The site studied here, on a TrbG/VirB9 family P-type conjugative transfer protein from Pseudomonadota, posed a problem of mixed chemistry. Its strands and loops set prolines, leucines and aromatic rings beside charged side chains and exposed backbone, so a binder had to cover nonpolar surface without stranding the polar groups around it. All structures and binding effects described here were predicted by computation, and none was measured.

Target sequence: LIIGYRIGARGRHAPAWTPERVFDDGSKTYIQFAPDLGTTEAPPLFVIGENKQAELVNYRVQGRYYVIDRLISVAELRLGSKKQEVVRIERQRDGRS

Starting design, an 88-residue minibinder: SLLEKLKKLVKEFWKNNFKSEKDTIEGLKYPSDDKVTFLVRHKGEKHHLSVMWSKKGDKVTVKMAADFLPPSLKKELKEKVKEIVKNN

Here is the predicted structure of the unmutated complex.
Amino acid sequence: LIIGYRIGARGRHAPAWTPERVFDDGSKTYIQFAPDLGTTEAPPLFVIGENKQAELVNYRVQGRYYVIDRLISVAELRLGSKKQEVVRIERQRDGRS
Amino acid sequence: SLLEKLKKLVKEFWKNNFKSEKDTIEGLKYPSDDKVTFLVRHKGEKHHLSVMWSKKGDKVTVKMAADFLPPSLKKELKEKVKEIVKNN
Repeated sequence: LIIGYRIGARGRHAPAWTPERVFDDGSKTYIQFAPDLGTTEAPPLFVIGENKQAELVNYRVQGRYYVIDRLISVAELRLGSKKQEVVRIERQRDGRS
Repeated sequence: SLLEKLKKLVKEFWKNNFKSEKDTIEGLKYPSDDKVTFLVRHKGEKHHLSVMWSKKGDKVTVKMAADFLPPSLKKELKEKVKEIVKNN
């Protein structure tokens, strides 16, 4: 049973580009953004490894979606460098979301 | 700066390898000390071209998320990025 994803903004306010939802079909992961913002303002996606390092991941930009051809456990969308906005995405594995 | 050199490289790479209005560099997104993402169009489709590098002494490592490119072009761009990072 795949139960969903936790989406959490770092900081006081969720950025305007925060995904509406994240889901998978067992093979691919889909990050869905608001239709009026699309992916034009969405920042790049990174996968976070066990050492907490950001790693590159390949994804396609399709309409209001980022589409990844694998499952991901922990990922982050990161905008900026000095006042970095981060949205963390965590896959919830055991049906308890 | 390193970011300006990388931007120039990617723009010239697109110009030299793609002869179409459907192939453009749309912007530079989210620079940091060791990574940057470009928003690009290739064959009319939007993609993120993500680059991450590490420099330890004379050793330079580059990782690139660009599977939308033919492998030979991805390899060529990666080597050009490595050279710029090495010299800066």

The starting design met the target mainly through its strands. Binder K29 and Y30 hydrogen bonded to the backbone of the target loop holding T40 and A42, while binder K35 and T37 lay against target F46 and P44, respectively. Binder S50, M52 and A65 gathered around target L56. Binder H48 hydrogen bonded to target Y59, and binder A66 and D67 to target N58. Each trial changed the binder and was compared with the parent sequence, the best design up to that point.

Trial 1 made the change V10A, and predicted affinity increased. This position lay in the binder's first helix, where neither valine nor alanine kept in touch with the target, so the contacts did not explain the gain. Alanine suits a helix better than the β-branched valine and may have helped the fold. V10A entered the parent sequence.

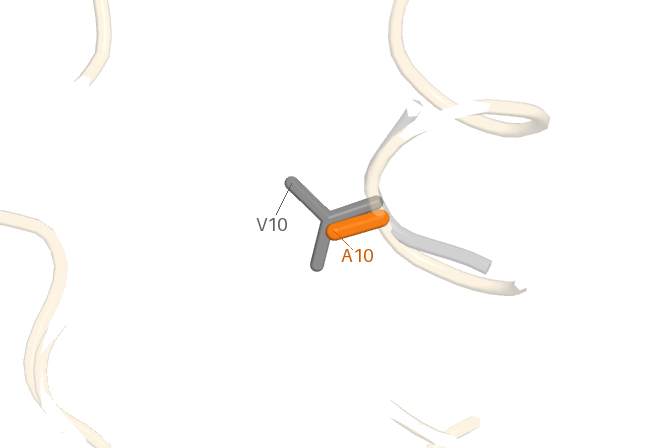
V10A is shown with no target residue near enough to draw; close-ups color the old side chain gray, the new one orange and target residues blue. The close-ups each come from a single predicted structure, whose polar contacts are dashed; the text follows the consensus of the predictions, so the two can differ.

Trial 2, Y30D, gave a large predicted loss. In the parent sequence, this tyrosine on the first strand only grazed target L79, G80 and S81, whereas the aspartate settled against target P43, P44 and L79. Those nonpolar side chains offer a carboxylate nothing in exchange for the water it gives up, a likely reason why closer contact did harm. Y30 was retained.

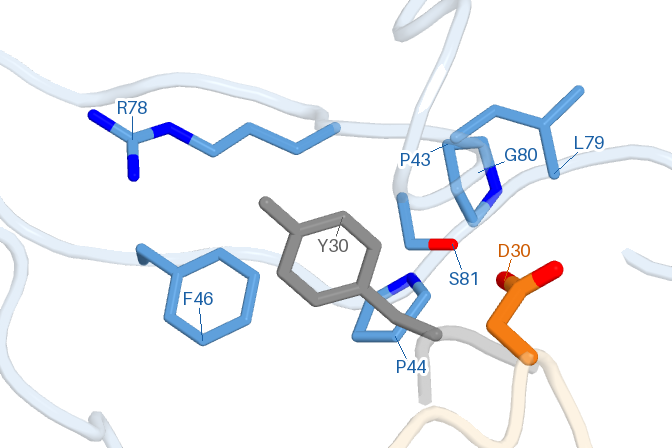
Y30D is shown with target P43, P44, L79, G80 and S81.

With A65H in trial 3, the design was expected to be a much weaker binder. The alanine, on the fourth strand, had fitted against target L56 and N58. The histidine variant could not be placed reliably on the target, leaving no new contacts to interpret. A ring may simply have been too large for a space that held a methyl group, and the change was dropped.

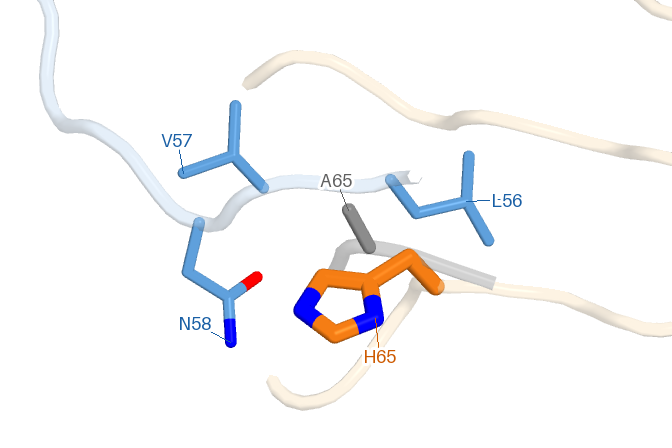
A65H is shown beside target L56, V57 and N58.

Trial 4 introduced H47Y and produced a predicted gain. The histidine, on the third strand, had made no lasting contact, but the tyrosine rested against target R60. A broad aromatic face is a good partner for arginine's flat guanidinium group and aliphatic stem, which plausibly accounted for the gain. Elsewhere, binder Y30 picked up hydrogen bonds to the backbone of target E41 and A42, and binder K29 lost its contact with target P44. The parent sequence now carried V10A+H47Y.

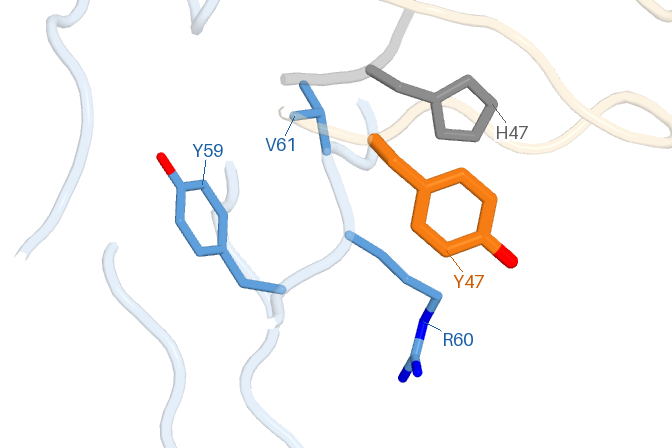
H47Y is shown with target Y59, R60 and V61.

Y30K, in trial 5, left predicted affinity essentially unchanged. The lysine held no persistent contact, giving up the tyrosine's hydrogen bonds to target E41 and A42 and its fit against the nonpolar patch of P43, P44 and L79. However, neighboring binder P31 came to lie on target P44 and formed a backbone hydrogen bond with target G80, which may have compensated. Unlike the aspartate, this charged side chain stayed clear of the patch. The parent sequence stood.

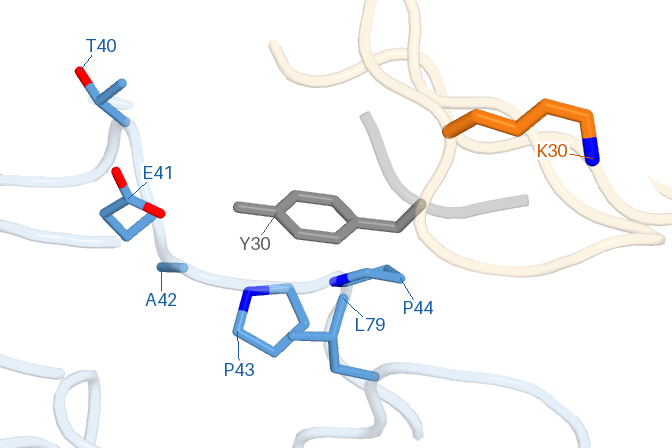
Y30K is shown along the target loop from T40 to P44, with L79.

Trial 6 combined T37V+M52I, and predicted affinity decreased sharply. On the second strand, threonine had sat against target P44, while valine only brushed A42 and P44. On the third, isoleucine kept the methionine's contact with target L56 and added F46. Binder K29 and S32 found new contacts, but binder Y30 lost its hydrogen bonds to the target loop. Both changes favored nonpolar chemistry, so shape may have mattered more than hydrophobicity. Neither could be blamed alone, and both were discarded.

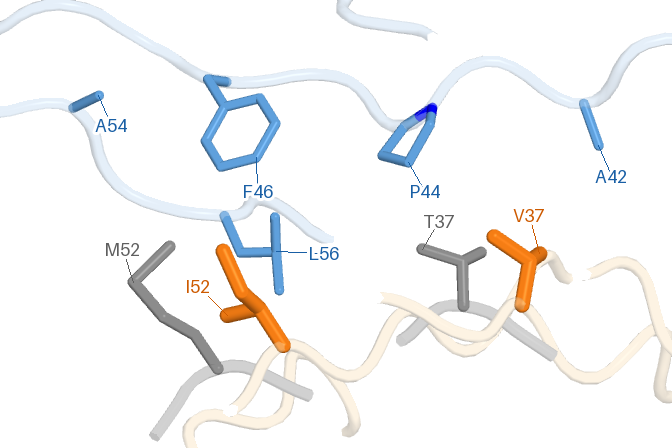
T37V+M52I is shown with target A42, P44, F46 and L56.

A large predicted loss followed A65P in trial 7. Proline still touched target L56 and also reached V57, and binder E45 gained a salt bridge with target R60, but binder M52 came away from L56. Proline lacks an amide hydrogen and restricts the backbone, so it may have distorted the strand as well as crowding a tight spot. Alanine stayed.

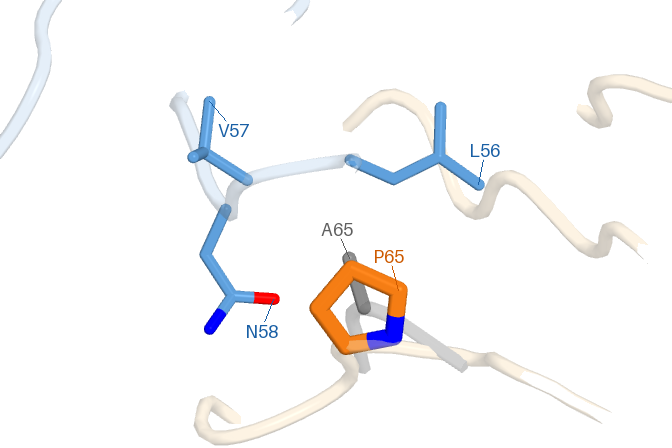
A65P is shown next to target L56, V57 and N58.

In trial 8, Y30H+M52E was expected to make a weaker binder. Histidine preserved the hydrogen bonds to the backbone of target E41 and A42 and stayed against P43 and L79, though no longer P44. Binder K29 added hydrogen bonds to the same loop. Glutamate, by contrast, only skimmed target F46 and L56, where methionine had rested on L56. Placing a charge by these nonpolar residues was the more plausible cost, although the trial did not separate the changes. Neither was kept.

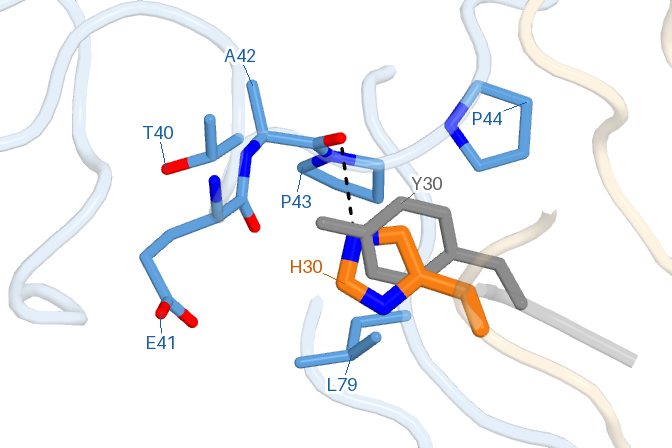
Y30H is shown with target E41, A42, P43, P44 and L79.

Trial 9 tested Y30T, with no appreciable predicted gain or loss. Like lysine, threonine gave up the tyrosine's contacts, and binder P31 again met target P44 and hydrogen bonded to the backbone of G80. The backbone of binder D33 also bonded to target S81. This stretch of the binder seemed to have alternative ways of meeting the target, making the aromatic ring dispensable. The parent sequence kept Y30.

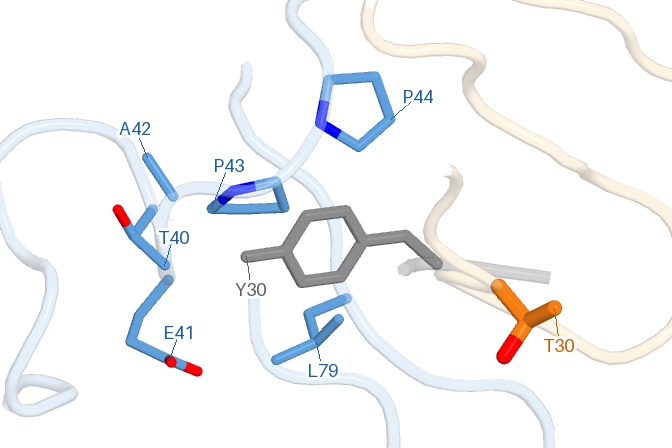
Y30T is shown near target E41, A42, P43, P44 and L79.

Predicted affinity decreased steeply with M64Y in trial 10. Methionine and tyrosine alike made only glancing contact with target L56 from the fourth strand, and binder Y30 lost its hydrogen bond to target E41. So small a difference at the interface hardly explained the result. The rigid ring may have disturbed the binder's own packing, and it was rejected.

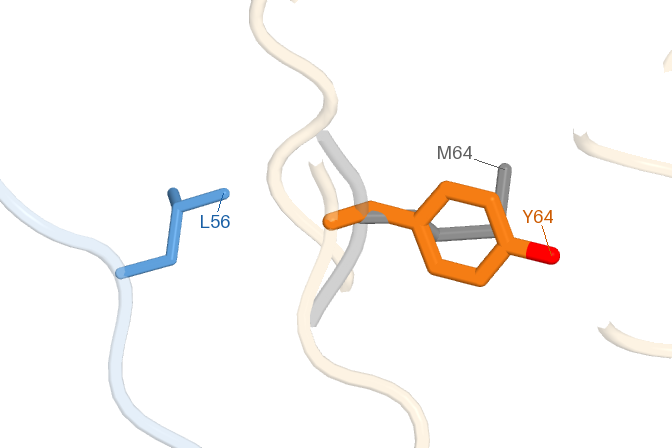
M64Y is shown with target L56.

Trial 11 paired Y47H+A65L, for a large predicted loss. Restoring histidine removed the contact with target R60, and leucine lay against target N58 in place of the alanine's contact with L56. Binder K46 also lost its backbone hydrogen bond and packing with target V61, and binder E45 its hydrogen bond to target Q62. Undoing the gain of trial 4 probably contributed, so the leucine's share was uncertain, though the result agreed with a need for a small residue at binder position 65. The pair was dropped.

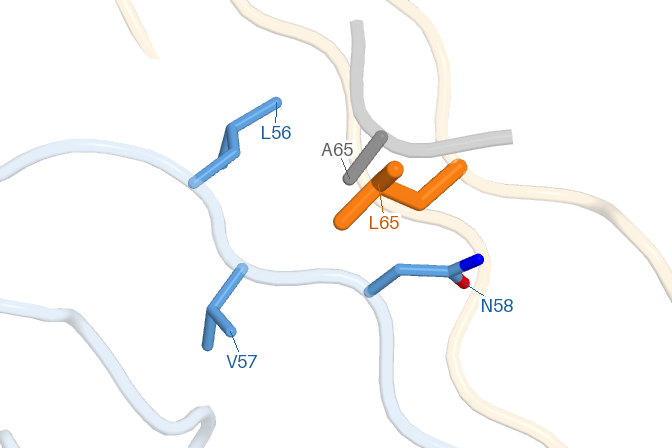
A65L is shown with target L56, V57 and N58.

The K63D variant of trial 12 was expected to be a far weaker binder. On the fourth strand, lysine had only just reached target L56, whereas aspartate pressed against it. As in trial 2, a short acidic side chain met a nonpolar surface, suggesting a similar cost of shedding water. Aspartate is also a poor strand former. K63 remained.

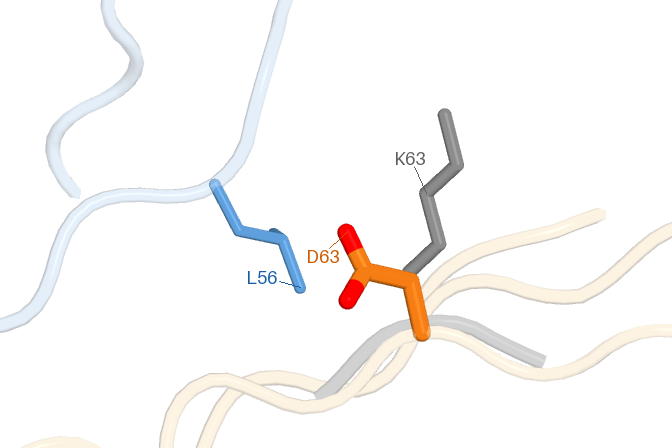
K63D is shown beside target L56.

Trial 13, K29S+M52Y, brought a large decrease in predicted affinity. Serine, like the lysine before it, made only slight contact with target T40, and tyrosine lay on target L56 as methionine had. The contacts therefore offered no clear explanation. Every replacement of binder M52 had accompanied a loss, hinting that its flexible, unbranched side chain fitted best, but each had come with a second change. The parent sequence was unaltered.

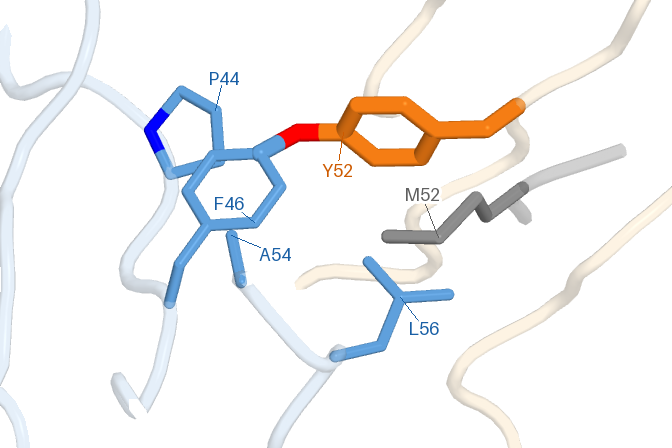
M52Y is shown with target P44, F46, A54 and L56.

H48D in trial 14 caused a large predicted loss. From the third strand, the histidine had hydrogen bonded to target Y59 while nestling against Y59, V61 and Y66. With aspartate, no dependable bound arrangement emerged. An imidazole can supply both a hydrogen bond and a flat packing face, and a short carboxylate probably could not do both jobs in this largely aromatic setting. H48 was retained.

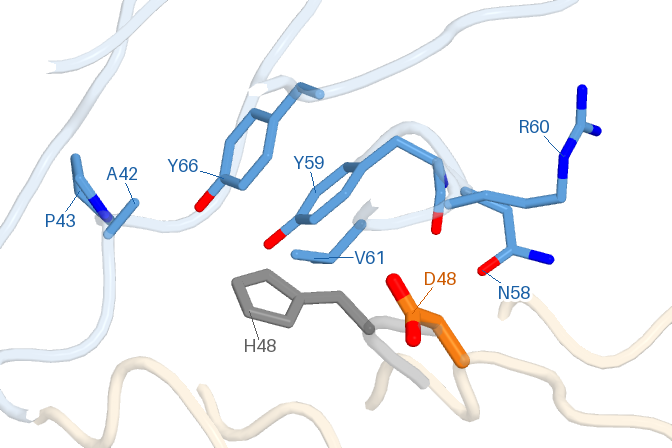
H48D is shown with target residues including Y59, V61 and Y66.

After D67N in trial 15, predicted affinity was about the same. This loop residue lost its side-chain hydrogen bond to target N58 but kept its backbone hydrogen bond and its packing there. The charge and the side-chain bond thus appeared to add little. The change was not adopted.

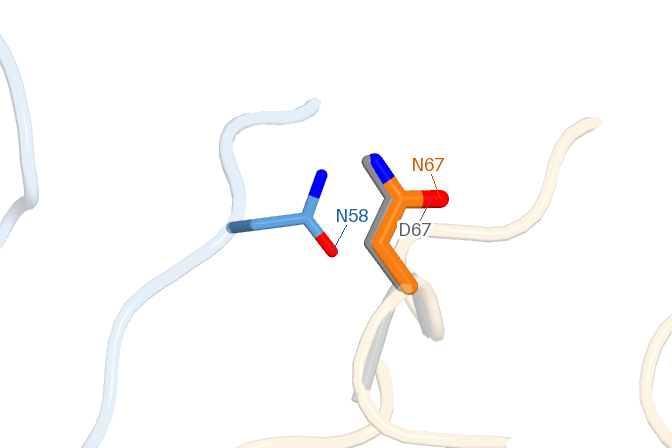
D67N is shown with target N58.

Trial 16 made P31S+K35I, and the design was expected to be a stronger binder. On the second strand, lysine had touched target F46 while holding its positive charge near target R78. Isoleucine removed that repulsion and covered both F46 and P44. On the first strand, serine lightly touched target S81, where proline had made no lasting contact. Binder K29 gained a backbone hydrogen bond with target A42, and binder Y30 exchanged its bonds to target E41 and A42 for one to the backbone of G80. The isoleucine offered the simpler explanation, but the serine may have helped the strand adjust, and neither was tested alone. Both were carried forward.

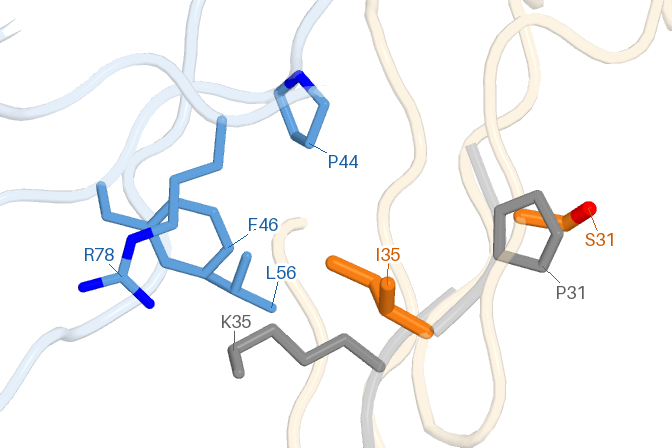
P31S+K35I is shown with target P44, F46, L56 and R78.

The best design overall was V10A+P31S+K35I+H47Y, with a confidently modelled interface and a large predicted gain over the start.

Final design: SLLEKLKKLAKEFWKNNFKSEKDTIEGLKYSSDDIVTFLVRHKGEKYHLSVMWSKKGDKVTVKMAADFLPPSLKKELKEKVKEIVKNN

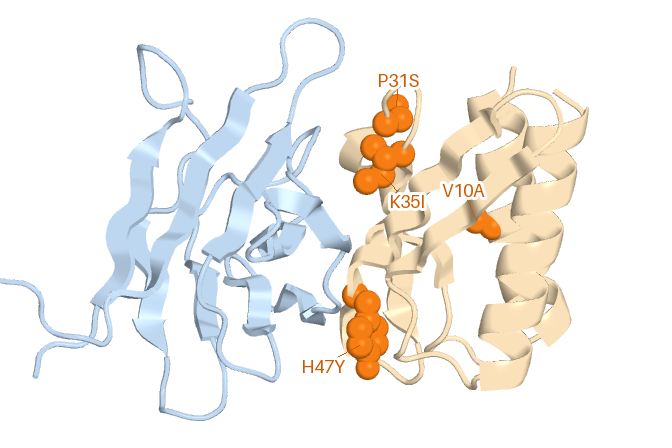
The final complex is shown with the target pale blue, the binder pale orange and the side chains that differ from the start as orange spheres.

For this target, the predictions favored a binder that covered the nonpolar surface while pairing with the exposed backbone. The core interactions were binder H48 against target Y59, V61 and Y66, an aromatic residue at binder position 47 against target R60, and a small alanine at binder position 65 by target L56 and N58. Less certainly, they favored isoleucine at binder position 35 over target P44 and F46, together with binder S31, and methionine at binder position 52 over target F46 and L56. Backbone hydrogen bonds from binder K29 to target A42, binder K46 to target V61, and binder A66 and D67 to target N58 completed the modelled interface.

Binder position 30 tolerated lysine or threonine and position 67 asparagine, while alanine was preferred at position 10, away from the target. The predictions argued against aspartate at binder positions 30, 48 and 63, bulk or proline at 65, tyrosine at 64, and possibly a positive charge near target R78. Added contact was no guarantee of a predicted gain, particularly when it brought a carboxylate against a nonpolar surface.